Editing a nanobody against a DUF6970 protein

The target was a DUF6970 domain-containing protein from Cytophagales: MRTYLTFIILIGLTSPGCKSDTISKGTPECIVSMINQIKSQDKWSPPAKVFSYSYKGQLVYFIPQRCCDIPSILLDEQCHIVCSPDGGISGGGDGKCTDFFASRREEKLIWQDSR

The starting nanobody, numbered sequentially rather than by an antibody scheme, was: QVQLVESGGGLVQPGGSLRLSCAASGFPSGQFSSYSMGWFRQAPGQGLEAVAAINAVDGRTYYADSVKGRFTISRDNSKNTLYLQMNSLRAEDTAVYYCAAAFLFWSTRASDYSYWGQGTLVTVSS

The two are predicted to dock like this:
């Protein structure tokens, strides 16, 4: 019984009210639409997540890399592609934002695929 | 409201060429470039077939085996337009060709595309 509770507490350490499928309030409509489209697809490997960060004074949305050689994506608030920070065939993304992982701040989980 | 309108279809002899265009409108400013775009076709009595696609994220292209080397997909993000250059056309290329858009990621599955054009007919016949 306590092992089950410990597992739930570990999963919930990031936010007490943040359940799987909940999209964070204030998320731009274009990001919400993207999430809904991901939910209509087969489950990604690894399961999809969307984060927001502050990067160079801008609010950005990050979608991690996934199998198979699909790079990560960084979007601005208008859903323009800023860059691919990592992943892809080379593992280094598109080379346009090599400072992203060192410079990003204020990580927030916007949504994750709990399927 | 996003709309996709195909043009450039018509009657052409075998071995001939056509260039299809797909004009996109209603995307918020600059967002067309974040959509992967695809061409699908449906021949009489057949299901939809993915013909070609271009990935918004990395610009990679997909082609069906039946069209590789003959068809070229391209896009002009400044004009919100997708193209399909079709060369060395064959009778079996006769179909209605549809333009489709999916946010970020392309797919060969039609169900993954959110926006569709009404189609343009291509007839390859002597």
């Amino acid at each position: 019984m306590r092992t089950y509770l410990t597992f739930i507490i570990l999963i919930g350490l990031t936010s007490p009210g943040c359940k799987s499928d909940t999209i964070s309030k204030g998320t731009p409509e274009c990001i919400v639409s993207m999430i809904n489209q991901i939910k209509s697809q087969d489950k990604w490997s690894p399961p999809a997540k969307v984060f927001s960060y502050s990067y160079k004074g801008q609010l950005v949305y990050f979608i991690p890399q996934r199998c198979c050689d699909i790079p990560s994506i960084l979007l601005d608030e208008q859903c323009h592609i800023v860059c691919s920070p990592d992943g892809g065939i080379s593992g280094g993304g598109d080379g346009k934002c090599t400072d992203f992982f060192a410079s990003r701040r204020e990580e927030k989980l916007i949504w994750q695929d709990s399927r | 409201q996003v709309q996709l309108v195909e043009s450039g279809g018509g009657l052409v002899q075998p071995g001939g060429s056509l260039r299809l265009s797909c004009a996109a409108s209603g995307f918020p400013s600059g967002q067309f470039s974040s959509y992967s775009m695809g061409w699908f076709r449906q021949a009489p009595g057949q299901g939809l077939e993915a013909v070609a696609a271009i990935n918004a994220v990395d610009g990679r292209t997909y082609y069906a085996d039946s069209v590789k080397g003959r068809f070229t997909i391209s896009r002009d993000n400044s004009k919100n337009t997708l193209y399909l250059q079709m060369n060395s056309l064959r009778a079996e290329d006769t179909a209605v060709y549809y333009c489709a858009a999916a946010f970020l990621f392309w797919s060969t599955r039609a169900s993954d595309y959110s926006y569709w054009g009404q189609g343009t007919l291509v007839t390859v016949s002597s």

All structures and binding effects described here were predicted by computation, and none was measured.

The first step made the edit Ser33→Ile in the nanobody's CDR1 loop, and it was expected to reduce affinity. The serine had only grazed target Ile81, and with isoleucine the nanobody could not be placed reliably. A bulky, branched side chain may fit poorly at this edge of the interface. The starting design remained the current lead.

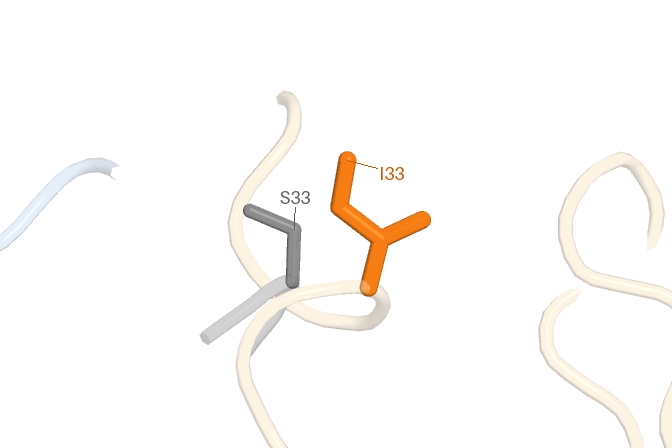
Nanobody Ser33→Ile, with the old side chain gray and the new one orange; target residues, blue in close-ups, are too distant to appear here. Only one of the repeated predictions is pictured each time, with dashes for its possible hydrogen bonds; the description keeps to bonds found in a majority of the models.

Next came Ser114→Glu in CDR3, which was expected to leave affinity about the same. A faint contact with target Gln37 disappeared and the glutamate found no lasting partner, while nanobody Arg60 came to rest against target Asp69. Position 114 seemed to contribute little either way, and the edit was not kept.

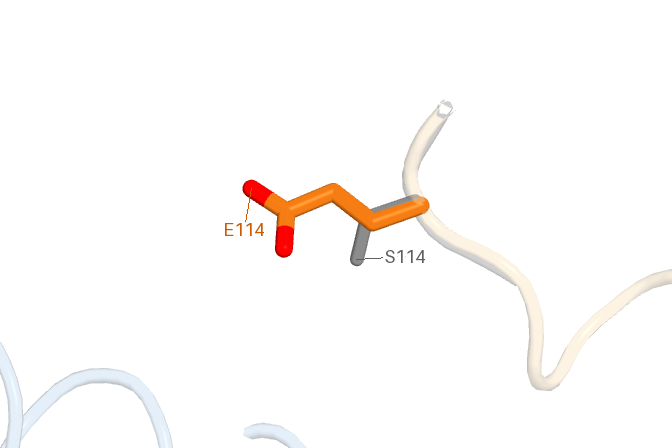
Nanobody Ser114→Glu, with the old binder laid onto the new pose and no target residue near enough to draw.

In CDR2, Ala56→Leu was expected to reduce affinity greatly. The alanine had just reached target Ile81, and the leucine variant had no dependable binding mode. Leucine might seem a natural partner for isoleucine, but a hydrophobic side chain also needs room, which was probably lacking. Alanine stayed.

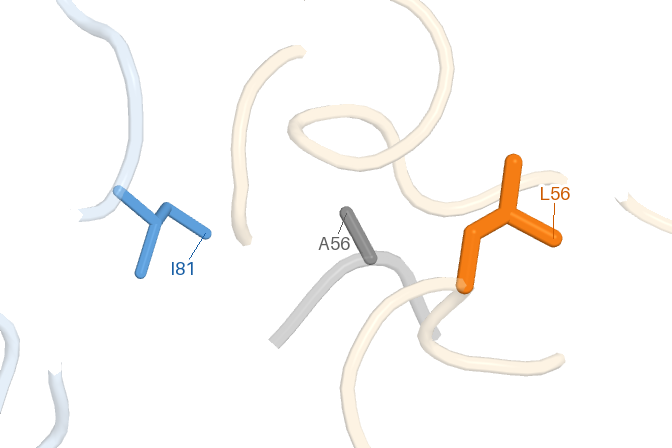
Nanobody Ala56→Leu, with target Ile81.

A reduction in affinity was also expected from Arg60→Asn, further along CDR2. The arginine had lain against target Ile89, whereas the asparagine variant's position on the target was uncertain. Asparagine lacks both the reach and the positive charge of arginine, and either loss could have mattered. The edit was dropped.

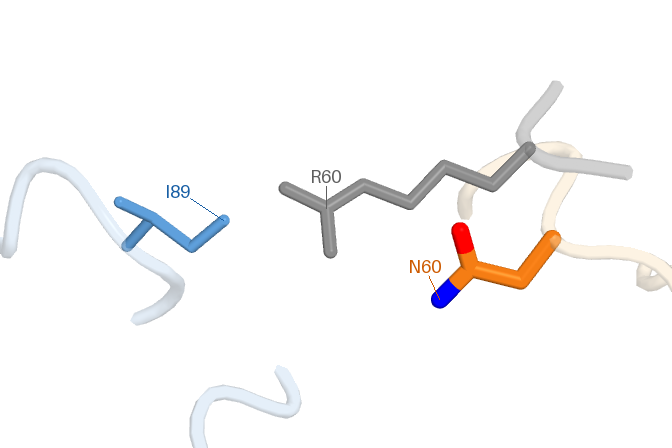
Nanobody Arg60→Asn, with target Ile89.

Phe103→Val, in CDR3, was expected to reduce affinity. The ring had nestled against target Met34, Leu75 and Cys79, and without it no convincing complex emerged. Valine is hydrophobic too, but was presumably too short to cover that nonpolar patch. The starting design was still the current lead.

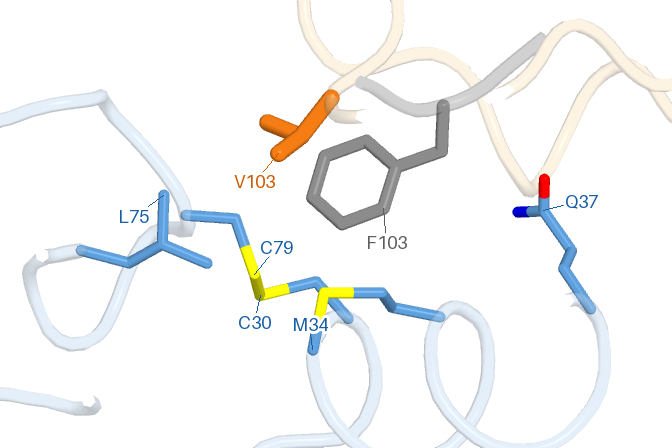
Nanobody Phe103→Val, with target Cys30, Met34, Gln37, Leu75 and Cys79.

The neighboring edit, Ala102→Leu, was expected to enhance affinity greatly. Where alanine had merely brushed target Gln37, leucine sat firmly against it. CDR1 also rearranged its contacts. Nanobody Ser29 and Gln31 gave up hydrogen bonds to target His80 and Gln78 and leaned on target Cys30 and His80, respectively, while nanobody Gly30 formed a backbone-to-backbone hydrogen bond with target Gln78. Glutamine has a nonpolar stretch below its amide, and leucine may have filled spare space along it. This design became the current lead.

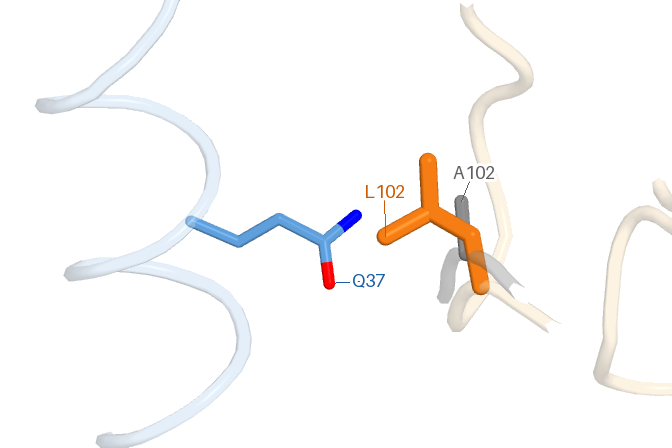
Nanobody Ala102→Leu, with target Gln37.

On that background, Trp106→Asp in CDR3 was expected to enhance affinity further. Neither residue made a persistent contact with the target, so direct interactions did not explain the gain. Next door, however, nanobody Phe105 picked up target Met34 and Ile38. Exchanging a large aromatic group for a small, charged one may have helped the loop present that neighboring ring. The edit joined Leu102 in the current lead.

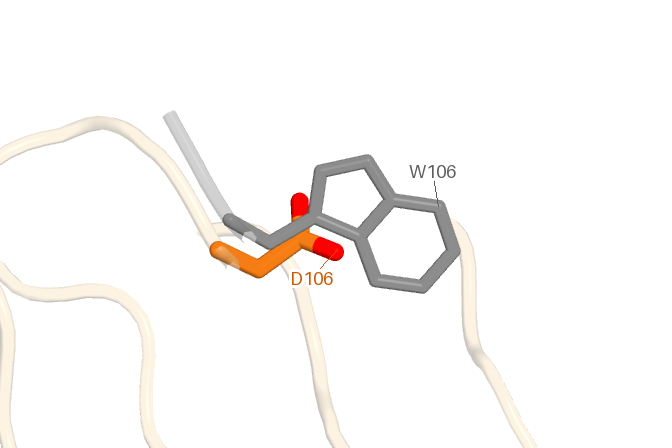
Nanobody Trp106→Asp, with no target residue near enough to draw.

Back in CDR1, Ser34→Pro was expected to reduce affinity sharply. The serine had hydrogen-bonded to the backbone of target Cys79, while proline simply rested on target Ile81. Nanobody Ser29, Gly30 and Phe105 lost their respective contacts with target Cys30, Gln78 and Met34, and a salt bridge gained between nanobody Arg109 and target Asp42 did not compensate. Proline cannot donate a hydrogen bond and restricts the backbone, both plausible costs here. It was not kept.

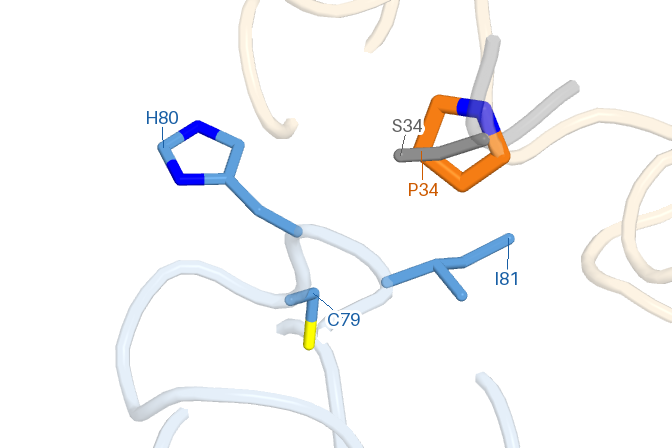
Nanobody Ser34→Pro, with target Cys79, His80 and Ile81.

With Ser34→Phe, a large reduction in affinity was again expected. The hydroxyl suited to bonding with the backbone of target Cys79 was gone, and the nanobody could not be positioned with any certainty. A ring was probably too large to sit so near the target's main chain. Serine stayed.

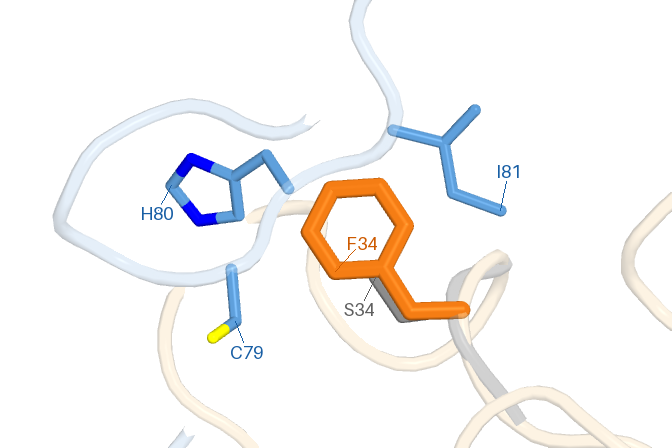
Nanobody Ser34→Phe laid onto the earlier design's pose, with target Cys79, His80 and Ile81.

The next step paired Gln31→Met with Ser33→Ala in CDR1, and together they were expected to enhance affinity. Glutamine had contacted target His80, and methionine lay across target Cys79 as well. Alanine, like the serine before it, only skimmed target Ile81. Nearby, nanobody Ser34 settled against target Ile81 and gained a hydrogen bond to its backbone. Nanobody Ser29 left target Cys30 and recovered its backbone hydrogen bond to target His80, while nanobody Gly30 lost its bond to target Gln78. Flexible, nonpolar methionine plausibly suited this surface, and alanine may have let the loop sit closer, but neither edit was tested alone. Both entered the current lead.

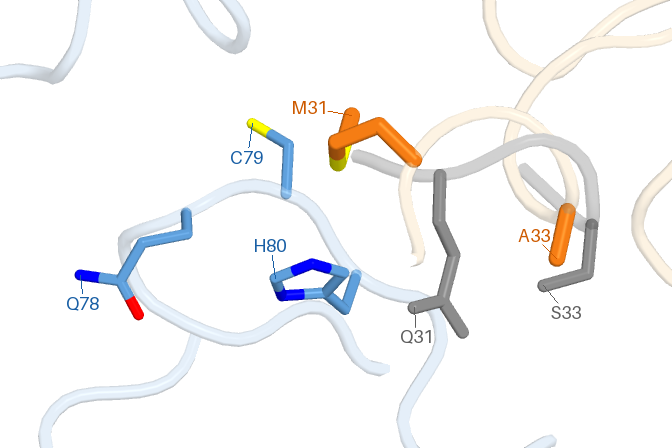
Nanobody Gln31→Met and Ser33→Ala, with target Gln78, Cys79 and His80.

Phe105→Arg in CDR3 was expected to reduce affinity severely. The phenylalanine had fitted against target Met34, Ile38 and Trp44, and the arginine variant gave no trustworthy arrangement. Burying a charge among such hydrophobic residues would probably be costly. The current lead was unchanged.

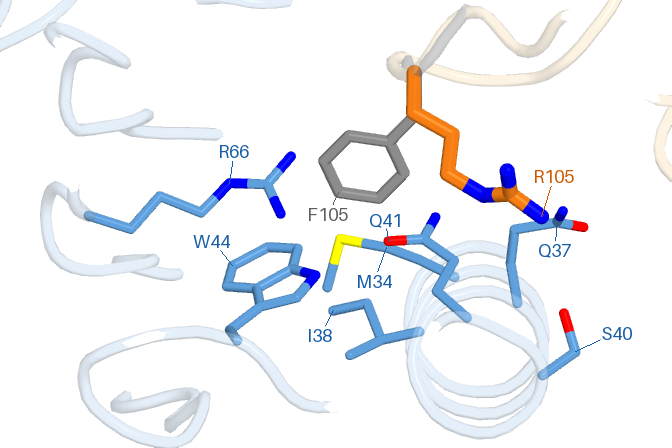
Nanobody Phe105→Arg laid onto the earlier design's pose, with target Met34, Gln37, Ile38, Ser40, Gln41, Trp44 and Arg66.

Then came Ser34→Asn in CDR1, which was expected to reduce affinity greatly. Asparagine kept the hydrogen bond to the backbone of target Cys79 and still touched target Ile81, but lost the bond to that isoleucine's backbone. Nanobody Ser29 also lost its bond to target His80. Gains elsewhere did not offset this: nanobody Arg60 bonded to the backbone of target Cys68, and nanobody Phe103 and Phe105 reached target Leu75 and Ile73, respectively. Polarity alone was apparently insufficient, which suggested that serine's small size and exact geometry mattered. The edit was discarded.

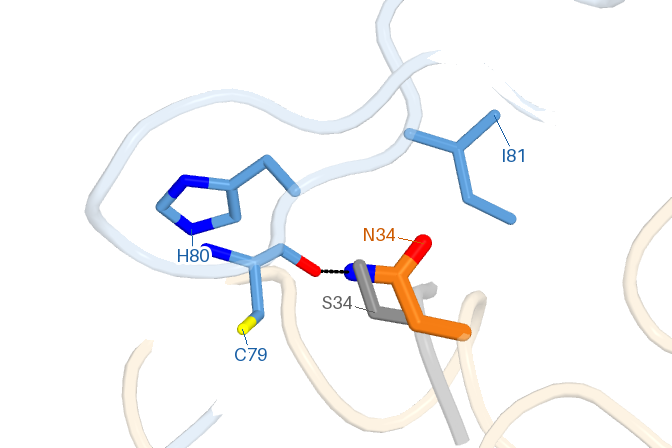
Nanobody Ser34→Asn, with target Cys79, His80 and Ile81.

For Ala56→Tyr in CDR2, the expectation was much reduced affinity. Alanine's light touch on target Ile81 gave way to a complex that could not be modelled reliably. Taken with the leucine result, this pointed to a position with little spare room, and alanine was retained.

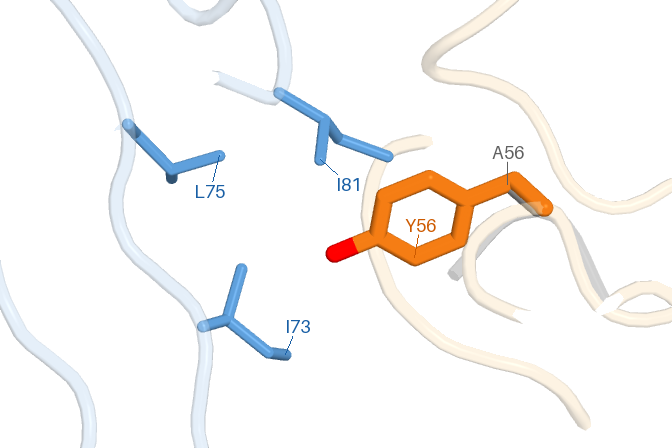
Nanobody Ala56→Tyr laid onto the earlier design's pose, with target Ile73, Leu75 and Ile81.

Val57→Leu in CDR2 and Phe105→Ala in CDR3, made together, were expected to reduce affinity steeply. The nanobody shifted on the target. Its residue 57 moved from target Ile73 to Gln41, and its residue 105 traded target Met34, Ile38 and Trp44 for Gln37. Nanobody Met31 left target His80, and nanobody Ser34 lost its hydrogen bonds to the target backbone. Removing the ring may have released an anchor, although the effects of the two edits could not be separated. Neither was carried forward.

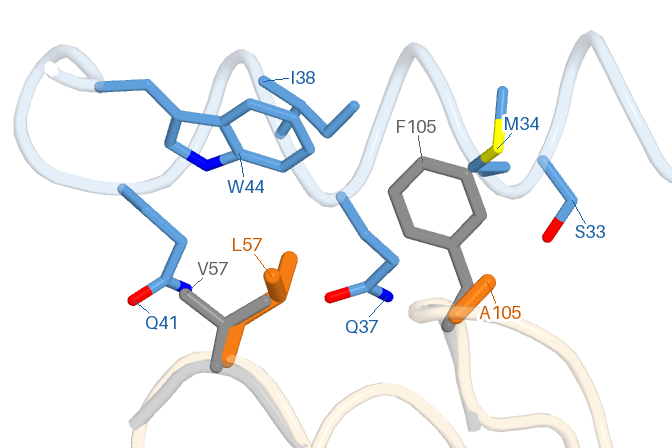
Nanobody Val57→Leu and Phe105→Ala, with the old binder laid onto the new pose and target Ser33, Met34, Gln37, Ile38, Gln41 and Trp44 drawn.

Little change in affinity was expected from Ala33→Pro in CDR1. Proline made the same glancing contact with target Ile81 as alanine. This position seemed to accept compact residues, even one that had fared badly at the adjacent position 34. The current lead kept its alanine.

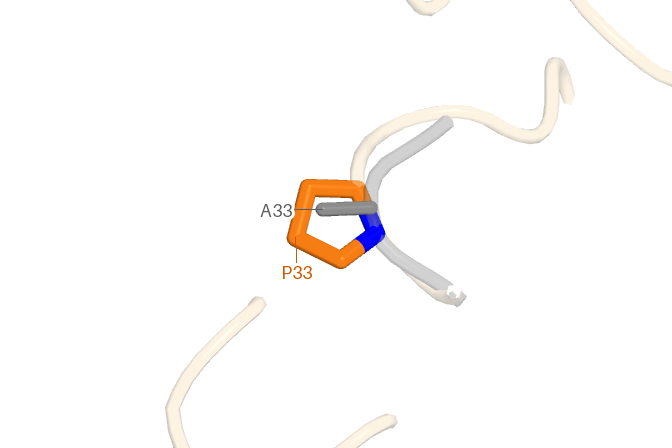
Nanobody Ala33→Pro, with no target residue near enough to draw.

Another step combined Val57→Thr in CDR2 with Asp112→Thr in CDR3, and the pair was expected to reduce affinity greatly. In the current lead, the valine lay against target Ile73 and the aspartate had no stable target partner. The variant had no well-defined placement. Threonine resembles valine in shape but would bring a hydroxyl to a nonpolar contact, while the aspartate might have supported the shape of CDR3. Either edit could have been responsible, and both were dropped.

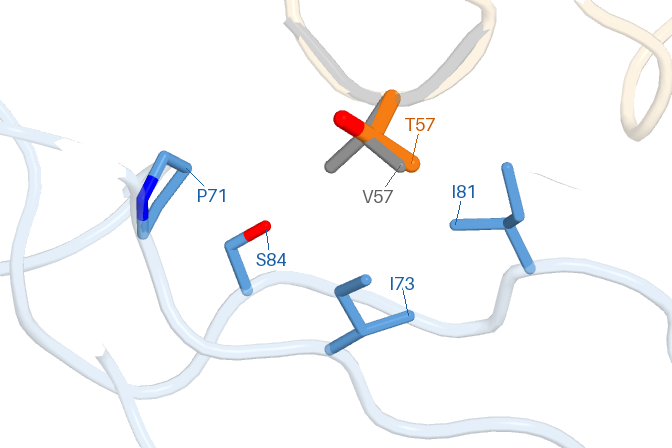
Nanobody Val57→Thr laid onto the earlier design's pose, with target Pro71, Ile73, Ile81 and Ser84.

Ser34→Phe in CDR1 together with Phe105→Tyr in CDR3 was expected to reduce affinity sharply. The serine had bonded to the backbone of target Cys79 and Ile81, and the phenylalanine had met target Met34, Ile38 and Trp44. After the edits, the modelled complex was too uncertain to interpret. Because Ser34→Phe had already been very damaging alone, this step said little about tyrosine. The current lead stood.

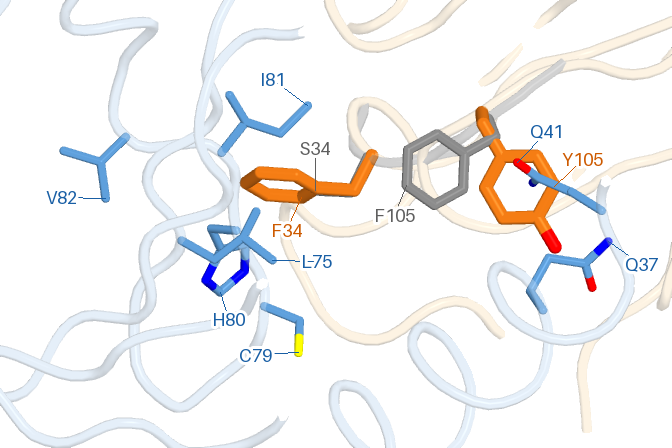
Nanobody Ser34→Phe and Phe105→Tyr laid onto the earlier design's pose, with target Gln37, Gln41, Leu75, Cys79, His80, Ile81 and Val82.

Phe105→Leu in CDR3 was expected to reduce affinity by a wide margin. Leucine held on to target Ile38 and Trp44 but no longer reached target Met34. Hydrophobic character alone seemed inadequate, and the broad, flat ring was probably needed to span the patch. Phenylalanine stayed.

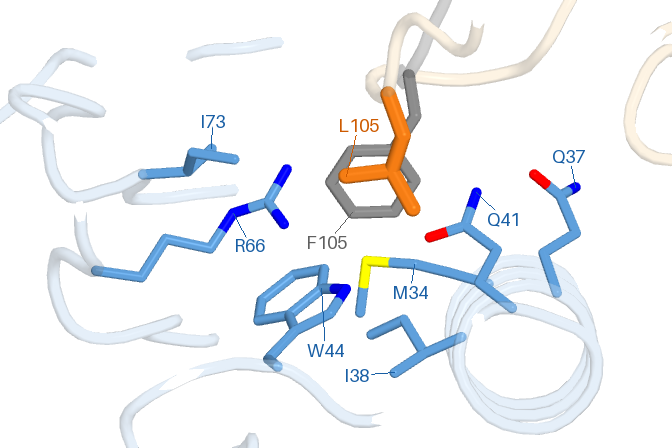
Nanobody Phe105→Leu, with target Met34, Gln37, Ile38, Gln41, Trp44, Arg66 and Ile73.

The best design overall carried Gln31→Met, Ser33→Ala, Ala102→Leu and Trp106→Asp, which together were expected to enhance affinity greatly over the start. Its interface was predicted with confidence, and its sequence was: QVQLVESGGGLVQPGGSLRLSCAASGFPSGMFASYSMGWFRQAPGQGLEAVAAINAVDGRTYYADSVKGRFTISRDNSKNTLYLQMNSLRAEDTAVYYCAALFLFDSTRASDYSYWGQGTLVTVSS

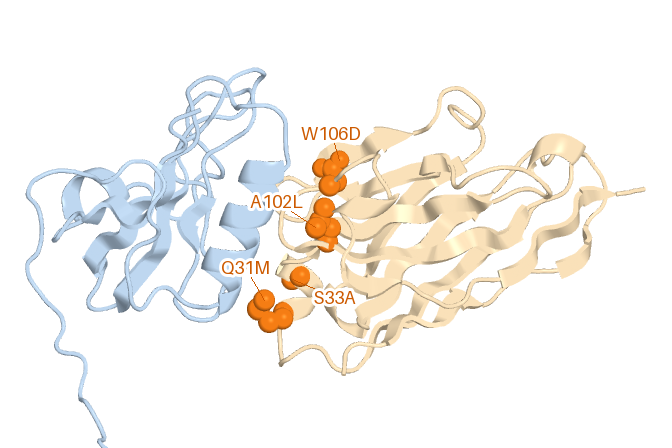
The whole final complex, with the target pale blue, the nanobody pale orange and the side chains that differ from the start shown as orange spheres.

Against this target, the predictions favored large hydrophobic side chains in CDR3. Nanobody Phe103 covered target Met34 and Cys79, nanobody Leu104 met target Met34, Ile73, Leu75 and Ile81, and nanobody Phe105 spanned target Met34, Ile38 and Trp44. Flanking them, leucine was preferred to alanine at 102, beside target Gln37, and aspartate to tryptophan at 106, which made no lasting contact.

In CDR1, they favored a close fit along target Cys79 to Ile81, with serine at nanobody position 34 bonding to the target backbone and the backbone of nanobody Ser29 bonding to target His80. Methionine at 31 did well alongside a compact residue at 33. In CDR2, the favored design kept a small Ala56 and a nonpolar Val57, the latter against target Ile73. Nanobody Asp58 lay beside target Pro71, and the long nanobody Arg60 bonded to the backbone of target Asp69.

The predictions argued against shrinking either of the nanobody's phenylalanines at 103 and 105, placing arginine at 105, shortening Arg60, adding bulky side chains at 33 or 56, or replacing Ser34 with something larger or more rigid, even a residue that could still form a hydrogen bond.